Researcher: A glutamate in an acidic loop stands out at this site, met by both chains of the starting antibody Fv. The target is a bacterial translation initiation inhibitor.

Target sequence: MKRINSAPGTIGPVGPYSQAVISGNLVFTAGQIPAFDGLDSQPETFEEQVRQTLRNLEAILIEAGSDFDHVIKVNSYLTDPAQLEPFNRVYSEVLGHAPPARTTVCVSLWGVSLEIDCIAQLKEA

Starting design: VH: EVQLQQSGVELVRAGSSVKMSCKASGYTFTKGYMNWVKQRPGQGLEWIGYNSFHDGTAAYNEKFKGKTTLTVDKSSSTAYMQLRSLTSEDSAVYFCARRGLDLFILGWVYWGQGTTLTVSS VL: DIQMTQIPSSLSASLGDRVSISCRASQDIYKDLNWYQQKPDGTIKLLIYFASKLASGVPSRFSGSGSGTDYSLTISNLEQEDIATYFCQQKYTPTTTFGGGTKLEIK

A model of the two together, with the target as the first chain:
């Protein structure tokens, strides 16, 4: 079992957790948020916040030896149902060509508009 | 108490430039964005652009790109707006504004008092 | 750019009244809409964010609602201090835009 604490260009963990854990051929990521250098570094618009969150997720996957082509499950956490359509618009651009299984719910979050985690497989050597 | 203190009233000649400031007091902002807004007499509000305190980059409303230059001094928590080639249409009150420290609140909580610019011929 | 149409441009009402101000966006803004109050001395204060959420310290007689393109600010039980101009703002697109404002007077 291998633990990933950070990846280039991402905020490190903001609590007592690893950014990713690798077990067997599977990568389990922590939830990624739109910030890249502290919570007040978030982009101004929601769609750019989605893009930043996906960039952070991709960086963690790459550091773990995976990528977006190997994602099998995504969990998405929004704060209001009105966000779903703009979320899907950006999400489809990044993950829509071979979409993984996905769950999306609306919940309260800590000073962010969304959070995304995923489960991926390691790349083939 | 956190306040945005803007520079004082400006009376300037047409064709010249002016630089106004917006300084935070009661807190040191090292990250986030400072927005600038124009209000002509008896009219609504118009967004000019913002600076990022994180990296100093600016974004502009296309209407203002040739008119304005936005900068920040991170060490003094001060944002600056320069207006060039002034005309009577630039006579307005200019506000700085940003999000507050409670990151659950998504609107602009902090507003400066406004700087009144009068451009004379 | 998203055009924000705010109605009415001015409003006269009595103390204790309930009034509503309308704000319409030229396209869906996914509830990313704020309301601001500008007092006669020019000072500006956030009232409502994300269409319906009350900013800290704002009296509960202010409320916001709406989705899609149509939004409203409601002020119940008007007080003298509510004399102001009210603006909506969409923050969905990179170029944020404001409504034309509603000047509220107490008769």
């Amino acid at each position: 079992m291998k633990r990933i604490n950070s990846a280039p260009g991402t905020i490190g963990p903001v609590g007592p957790y690893s950014q990713a854990v690798i077990s067997g051929n599977l990568v389990f990521t922590a939830g990624q948020i739109p910030a890249f250098d502290g919570l007040d570094s978030q982009p101004e618009t929601f769609e750019e916040q989605v893009r930043q969150t996906l960039r952070n997720l991709e960086a963690i996957l790459i550091e773990a030896g995976s990528d977006f082509d190997h994602v099998i499950k995504v969990n998405s956490y929004l704060t209001d149902p009105a966000q779903l359509e703009p979320f899907n618009r950006v999400y489809s651009e990044v993950l829509g060509h071979a979409p993984p299984a996905r769950t999306t719910v609306c919940v309260s979050l800590w000073g962010v508009s969304l959070e995304i985690d995923c489960i991926a497989q390691l790349k083939e050597a | 108490e956190v306040q945005l203190q803007q520079s004082g009233v400006e009376l300037v000649r047409a064709g010249s430039s002016v630089k106004m400031s917006c300084k935070a007091s009661g807190y040191t902002f090292t990250k986030g964005y400072m927005n600038w807004v124009k209000q002509r007499p008896g009219q609504g509000l118009e967004w000019i652009g913002y600076n990022s305190f994180h990296d100093g980059t600016a974004a502009y409303n296309e209407k203002f790109k040739g008119k304005t230059t936005l900068t920040v001094d991170k060490s003094s928590s001060t944002a600056y707006m320069q207006l060039r080639s002034l005309t009577s249409e630039d006579s307005a009150v200019y506000f700085c504004a940003r999000r507050g420290l409670d990151l659950f609140i998504l609107g602009w909580v902090y507003w400066g008092q406004g700087t009144t610019l009068t451009v004379s011929s | 750019d998203i055009q924000m149409t705010q109605i009415p441009s001015s409003l006269s009402a009595s103390l204790g009244d309930r009034v509503s101000i309308s704000c319409r966006a030229s396209q869906d803004i996914y509830k990313d809409l704020n309301w601001y109050q500008q007092k006669p001395d020019g000072t500006i204060k956030l009232l409502i964010y994300f269409a319906s959420k009350l900013a800290s310290g704002v009296p509960s007689r202010f409320s916001g609602s709406g989705s899609g393109t149509d939004y409203s600010l409601t002020i119940s039980n008007l007080e003298q201090e509510d004399i102001a101009t009210y603006f909506c703002q969409q923050k969905y697109t990179p170029t944020t835009t404001f409504g034309g404002g509603t000047k509220l007077e107490i008769k």

Modeller: That is target Glu44, numbering sequentially along each chain rather than by an antibody scheme. Antibody residues carry VH or VL here, and the rest belong to the target. All structures and outcomes are computed, so the verdicts reflect predictions rather than measured affinities.

Researcher: VL Tyr30 hydrogen-bonds to Glu85 and Arg89 and rests against Glu85 and Pro86. What comes of VL tyrosine 30 to tryptophan?

Modeller: Predicted affinity falls sharply, and the antibody has no reliable placement. The larger ring lacks tyrosine's hydroxyl and may fit this helix poorly.

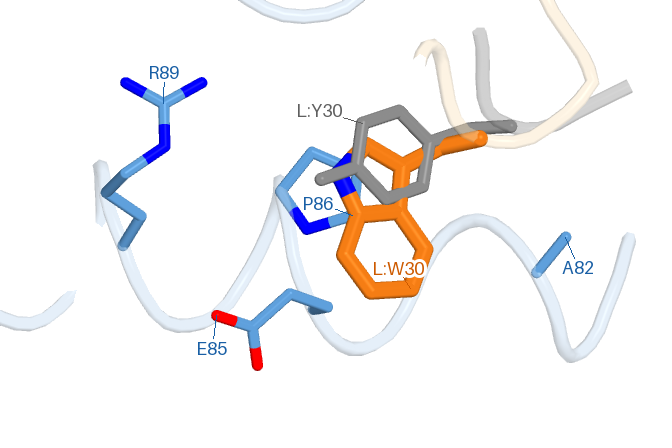
VL tyrosine 30 to tryptophan, with the old side chain gray, the new one orange, and target Ala82, Glu85, Pro86 and Arg89 blue. Dashes in these pictures mark polar contacts in a single prediction; the text follows the consensus of the predictions, so the two can differ.

Researcher: VH Tyr33 lies against Gln42 and Glu44, and VH Tyr50 against Glu44. What about VH tyrosine 33 to glutamate with VH tyrosine 50 to tryptophan?

Modeller: The calculation strongly disfavors the pair and gives no trustworthy pose. A carboxylate near Glu44 could be repelled, but either swap might be responsible.

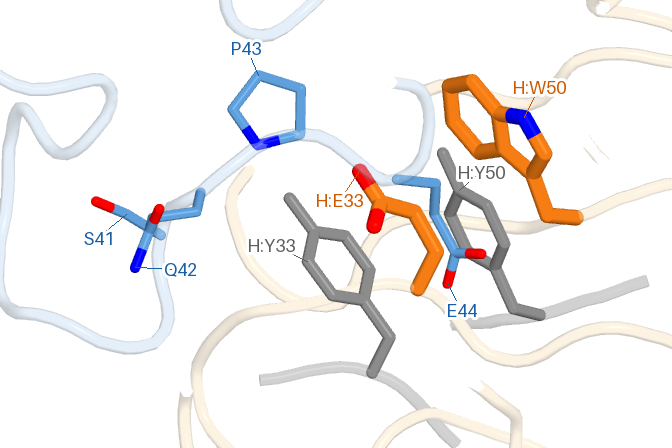
VH tyrosine 33 to glutamate and VH tyrosine 50 to tryptophan, near target Gln42 and Glu44.

Researcher: VH Lys31 forms a salt bridge with Asp37 and touches Asp40. How does VH lysine 31 to tyrosine fare?

Modeller: Predicted affinity is lower. The tyrosine hydrogen-bonds to Asp37 and contacts Asp40 and Ser41, but that apparently cannot replace a positive charge beside these aspartates.

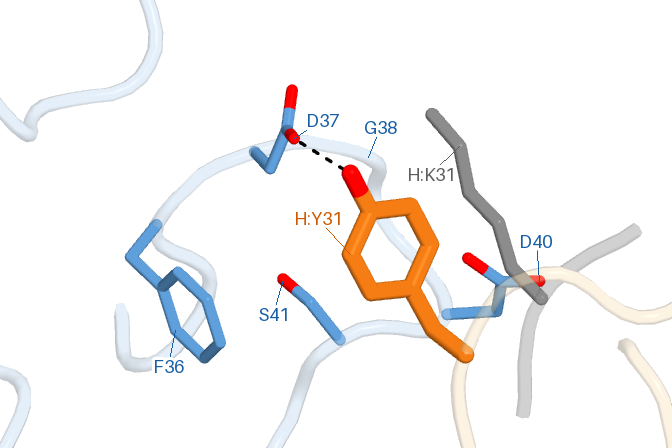
VH lysine 31 to tyrosine, with target Asp37, Asp40 and Ser41.

Researcher: Back at the ring facing Glu85, Pro86 and Arg89, what does VL tyrosine 30 to arginine do?

Modeller: It is predicted to weaken binding greatly, leaving the pose uncertain. Arginine could pair with Glu85, but would also approach the positive Arg89. A neutral hydroxyl may be better at serving both neighbors.

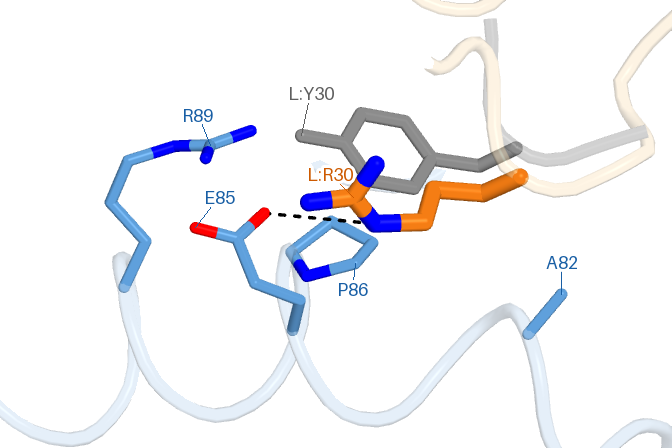
VL tyrosine 30 to arginine, beside target Glu85, Pro86 and Arg89.

Researcher: This step combines VH tyrosine 33 to phenylalanine, at the Gln42 and Glu44 contact, with VL tyrosine 30 to threonine, at Glu85, Pro86 and Arg89. What happens?

Modeller: Predicted affinity is much lower, with no dependable structure to inspect. Threonine is probably too short to reproduce the VL tyrosine's hydrogen bonds, though the missing VH hydroxyl may matter too.

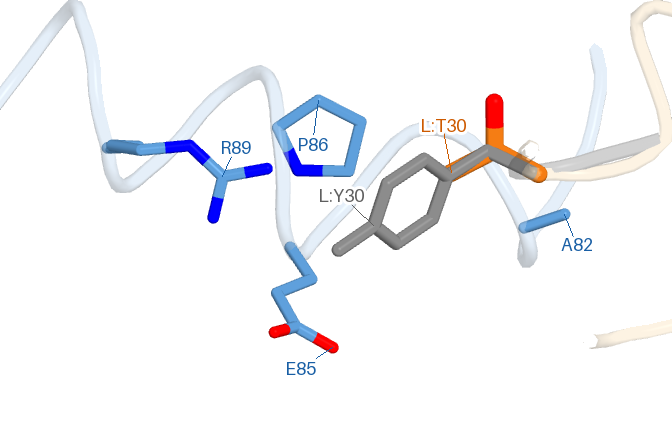
VL tyrosine 30 to threonine, overlaid on the earlier pose near target Glu85, Pro86 and Arg89.

Researcher: VH Leu103 sits against Leu39, Asp40 and Gly111, while VL Pro94 grazes Thr45. What about VH leucine 103 to proline with VL proline 94 to valine?

Modeller: Predicted affinity rises over the start, and this becomes the working design. VH Pro103 only brushes Leu39, Gln42 and Gly111, and VL Val94 lightly touches Thr45 and Glu48. These contacts do not explain the gain. Moving prolines into CDR-H3 and out of CDR-L3 may alter loop shape, but neither swap is isolated.

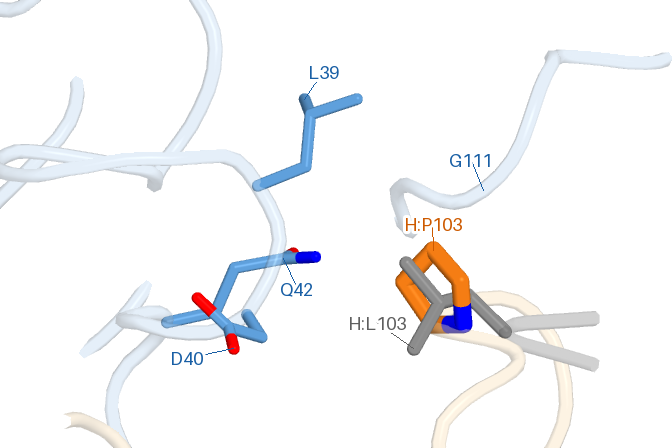
VH leucine 103 to proline, among target Leu39, Asp40, Gln42 and Gly111.

Researcher: VH Tyr33 now rests on Pro43 and Glu44, while VL Tyr30 hydrogen-bonds to Glu85 and touches Pro86. How about VH tyrosine 33 to methionine with VL tyrosine 30 to threonine?

Modeller: Against the working design, predicted affinity drops steeply. No convincing pose emerges, perhaps because neither a flexible chain nor a short one replaces a flat ring.

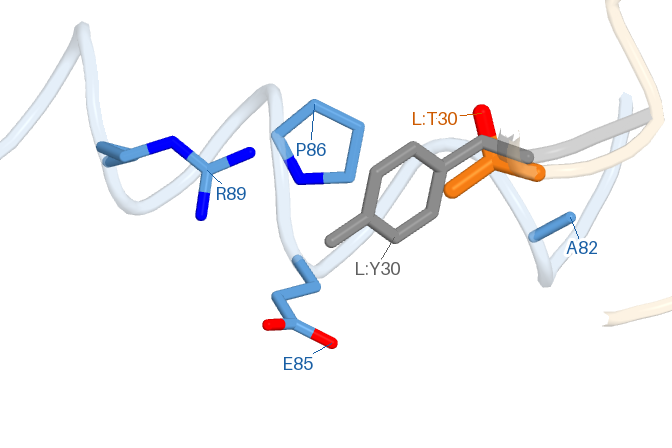
VL tyrosine 30 to threonine, superimposed on the earlier pose beside target Glu85 and Pro86.

Researcher: VL Tyr92 hydrogen-bonds to Glu47 and Arg89 and leans on Pro86. What follows from VL tyrosine 92 to lysine, plus VH tyrosine 33 to glutamine at Pro43 and Glu44?

Modeller: The pair is heavily disfavored by the calculation. VH Gln33 still touches Glu44, but VL Lys92 loses the tyrosine's contacts and puts positive charge near Arg89. Despite some added packing elsewhere, hydrogen bonds from VH His54 to Asp37 and VL Tyr30 to Glu85 disappear. Repulsion and lost bonds plausibly both contribute.

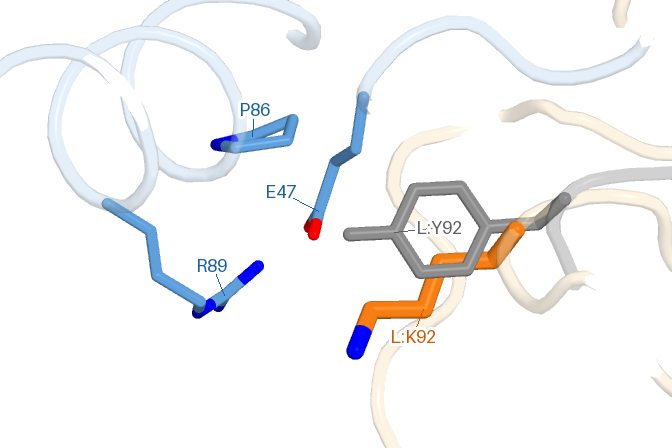
VL tyrosine 92 to lysine, with target Glu47, Pro86 and Arg89.

Researcher: And VH tyrosine 33 to serine, at that same Pro43 and Glu44 contact, with VL threonine 93 to asparagine, where the threonine just reaches Thr45?

Modeller: Binding is predicted to be far weaker, and the new contacts cannot be read reliably. Serine may leave a gap against the loop, although the VL swap could share the blame.

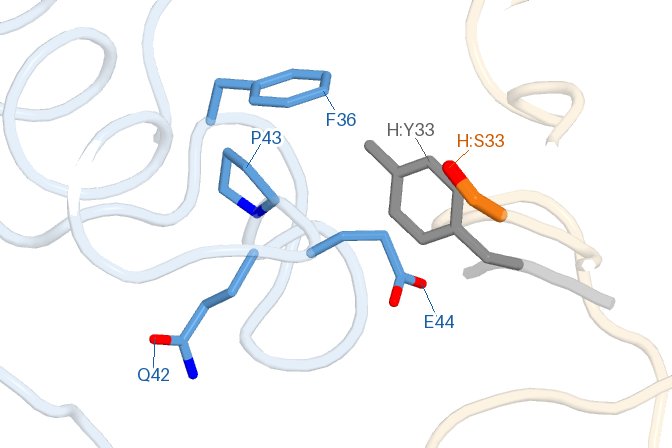
VH tyrosine 33 to serine, near target Phe36, Pro43 and Glu44.

Researcher: VL Phe50 lies against Asp80. What does VL phenylalanine 50 to serine do alone?

Modeller: Predicted affinity falls a long way, and the complex has no settled arrangement. The ring probably supplies surface contact, or supports neighboring loops, in a way a small polar group cannot.

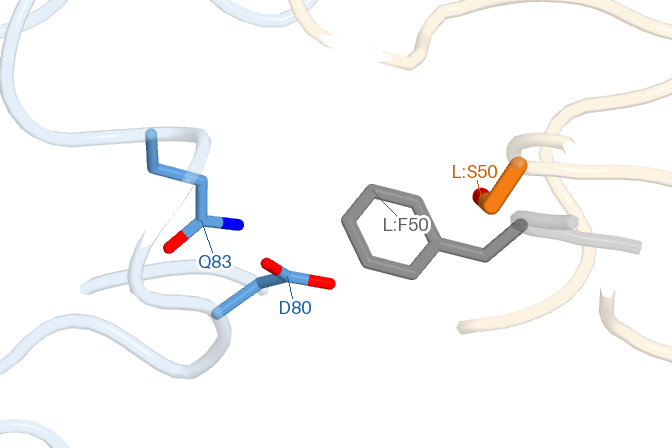
VL phenylalanine 50 to serine, beside target Asp80 and Gln83.

Researcher: VH Lys31 engages Asp37 through a salt bridge and a hydrogen bond to its backbone, and touches Asp40. VL Lys31 pairs with Asp80 and touches Ala82. What about VH lysine 31 to arginine with VL lysine 31 to leucine?

Modeller: Together they are predicted to weaken binding severely, with no credible pose. Arginine keeps its charge while leucine cannot form the Asp80 salt bridge, so the VL swap is the likelier cause, though that is unproven.

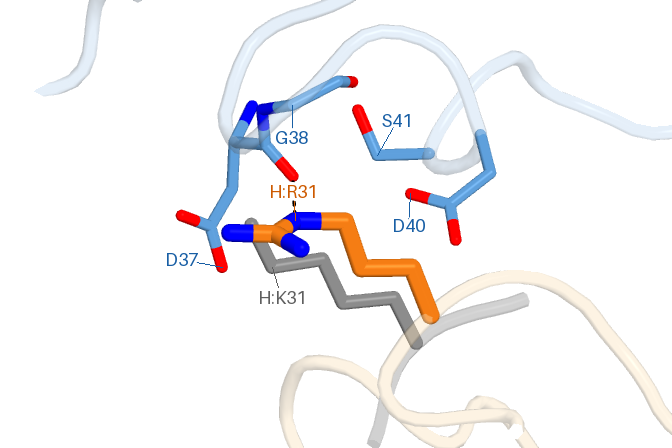
VH lysine 31 to arginine, with target Asp37 and Asp40.

Researcher: Take VH tyrosine 33 to aspartate, at Pro43 and Glu44, with VL tyrosine 92 to tryptophan, at Glu47, Pro86 and Arg89. How does that compare?

Modeller: Predicted affinity is far lower, and the placement is doubtful. Aspartate may repel Glu44, while tryptophan may fail to bridge Glu47 and Arg89.

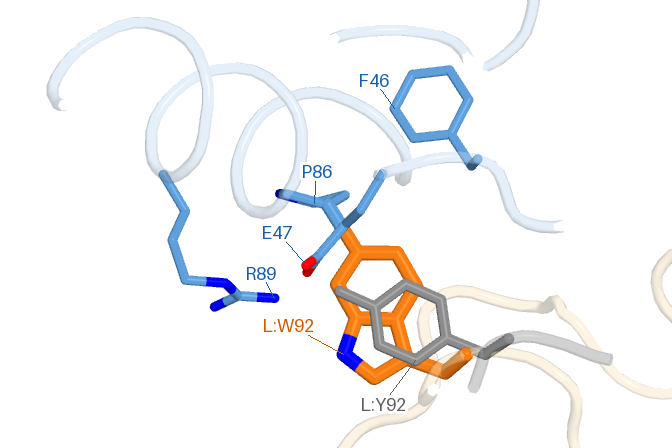
VL tyrosine 92 to tryptophan, near target Glu47, Pro86 and Arg89.

Researcher: VH Asn35 makes only glancing contact with Glu44. What is the effect of VH asparagine 35 to alanine?

Modeller: The calculation disfavors it. Alanine has no persistent target contact, suggesting that even a marginal polar neighbor of Glu44 is useful.

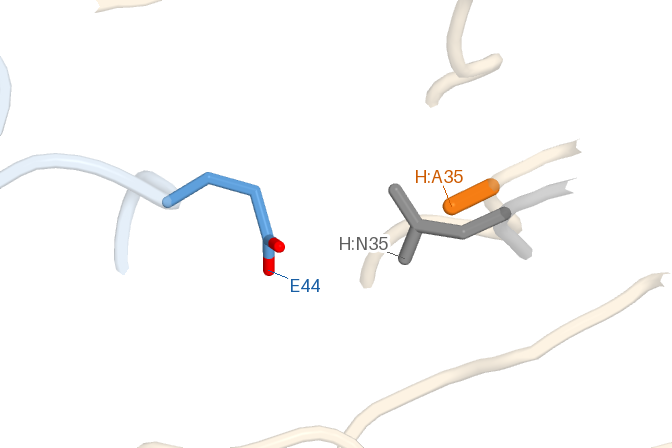
VH asparagine 35 to alanine, beside target Glu44.

Researcher: VH Asp102, in CDR-H3, has no consistent contact with the target. What about VH aspartate 102 to proline?

Modeller: It is predicted to strengthen binding and joins the working design. The proline settles against Leu39 and Asp40. VH Arg98 and VH Arg99 gain salt bridges to Asp40, and the latter also bonds to its backbone, while VH Lys31 loses its bond to the Asp37 backbone. Removing negative charge near an acidic loop may help, as may stiffening CDR-H3.

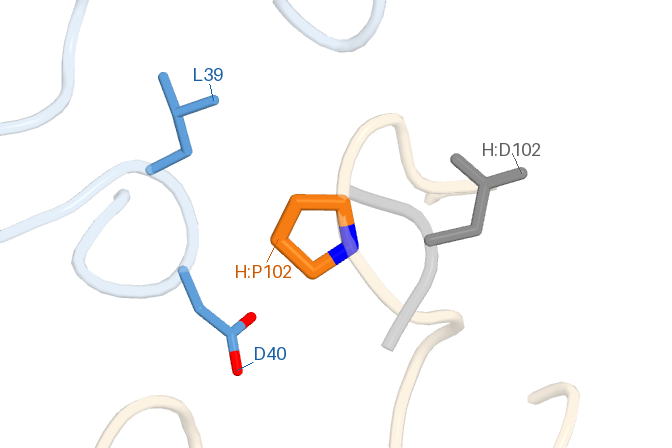
VH aspartate 102 to proline, with target Leu39 and Asp40.

Researcher: VH Asn35 still skims Glu44, and VL Phe50 now contacts Asp80 and Gln83. How do VH asparagine 35 to lysine and VL phenylalanine 50 to leucine fare?

Modeller: Predicted affinity falls. VH Lys35 gains a salt bridge to Glu44, but VL Leu50 makes no lasting contact, and VH Lys31, VH Gly32 and VH Arg99 each lose an interaction with Asp40. Those losses seem to outweigh the new bridge, whichever swap causes them.

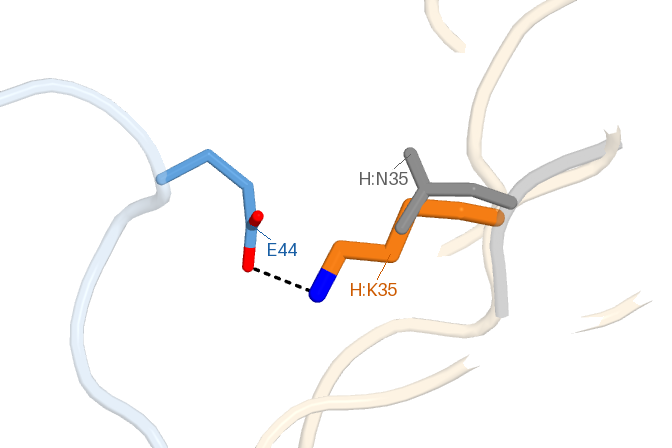
VH asparagine 35 to lysine, near target Glu44.

Researcher: VH Phe104 currently rests on Gln42, and VH Trp108 brushes Glu44. What comes of VH phenylalanine 104 to asparagine with VH tryptophan 108 to tyrosine?

Modeller: Predicted affinity is higher, and both swaps are kept. VH Asn104 lies against Gly111 and Val112, while VH Tyr108 still only grazes Glu44. Packing appears between VH Arg99 and Glu44, VH Leu101 and Asp40, and VH Pro102 and Gly111. Asp40 loses its backbone bonds to VH Gly32 and VH Arg99 and its bridge to VH Arg98. CDR-H3 may be seated better overall, but neither swap can take sole credit.

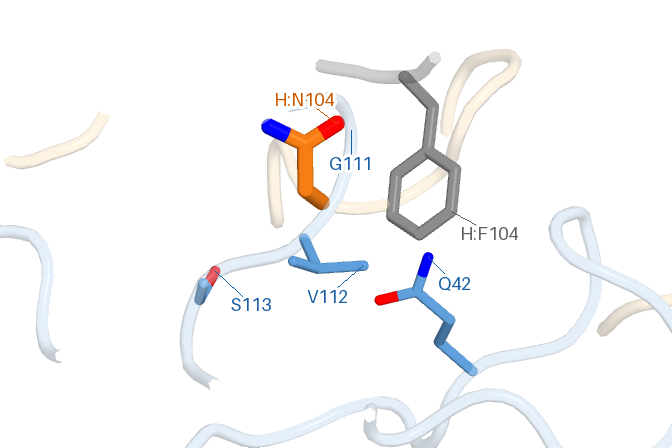
VH phenylalanine 104 to asparagine, with the designs superimposed near target Gln42, Gly111 and Val112.

Researcher: VL Tyr30 bonds to Glu85 and Arg89 and touches Pro86, while VL Phe50 meets Asp80. What about VL tyrosine 30 to glutamate with VL phenylalanine 50 to isoleucine?

Modeller: The calculation disfavors this by a wide margin. VL Glu30 forms a salt bridge with Arg89 but sits close to the negative Glu85, and VL Ile50 touches Asp80 and Gln83. VH gains some contacts, yet VL Lys31 loses its Asp80 bridge and VL Tyr92 its Glu47 hydrogen bond. A charge that suits one neighbor and repels another may be part of the cost.

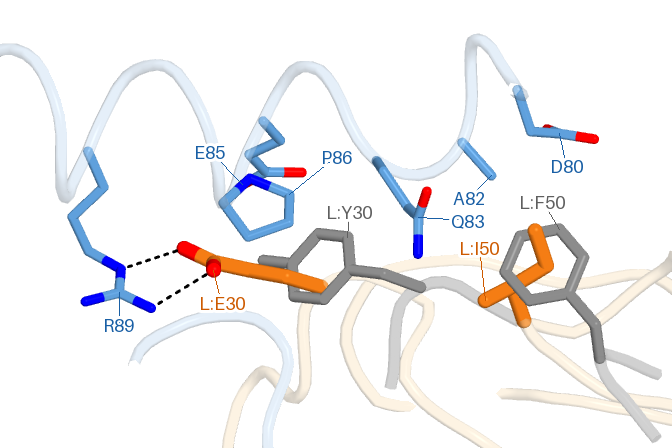
VL tyrosine 30 to glutamate and VL phenylalanine 50 to isoleucine, with target Asp80, Gln83, Glu85 and Arg89.

Researcher: Which design comes out best overall?

Modeller: The working design carrying VH Pro102, VH Pro103, VH Asn104, VH Tyr108 and VL Val94. Its predicted affinity is far higher than the start's, and its interface is modelled with confidence.

Final design: VH: EVQLQQSGVELVRAGSSVKMSCKASGYTFTKGYMNWVKQRPGQGLEWIGYNSFHDGTAAYNEKFKGKTTLTVDKSSSTAYMQLRSLTSEDSAVYFCARRGLPPNILGYVYWGQGTTLTVSS VL: DIQMTQIPSSLSASLGDRVSISCRASQDIYKDLNWYQQKPDGTIKLLIYFASKLASGVPSRFSGSGSGTDYSLTISNLEQEDIATYFCQQKYTVTTTFGGGTKLEIK

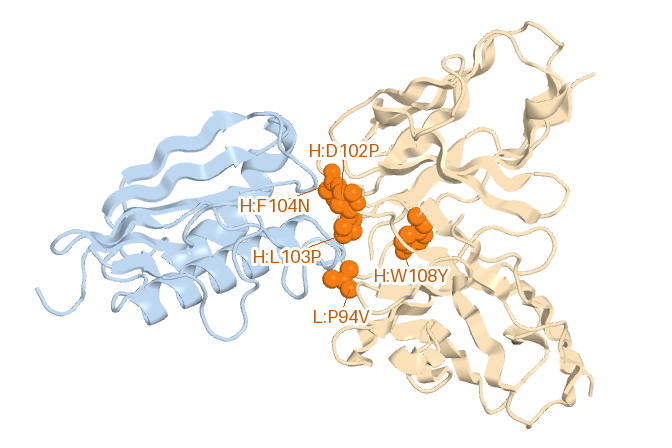
The whole final complex, with the target pale blue, the antibody pale orange and side chains that differ from the start as orange spheres.

Researcher: So what does this target want from a binder?

Modeller: The predictions favor positive charges and hydrogen-bond donors facing its acids, flanked by aromatic rings. Glu44 pairs with VH Arg99 and VL Lys91, hydrogen-bonds to VH Asn35, and lies against VH Tyr33 and VH Tyr50. VH Lys31 and VH His54 meet Asp37, while VL Lys31 and VL Phe50 cover Asp80. Where charges mix, around Glu47, Glu85 and Arg89, neutral tyrosines are favored at VL 30 and VL 92. In CDR-H3, the preference is for proline over aspartate at VH 102, alongside the proline and asparagine that reach Asp40, Gln42, Gly111 and Val112.

The calculations argue against a charge or a larger ring at VL 30, a small polar residue at VL 50, and removing the charge at VH 31 or the amide at VH 35. They also support keeping VH Tyr33 and VL Tyr92, with less certainty, since those only ever change alongside another residue.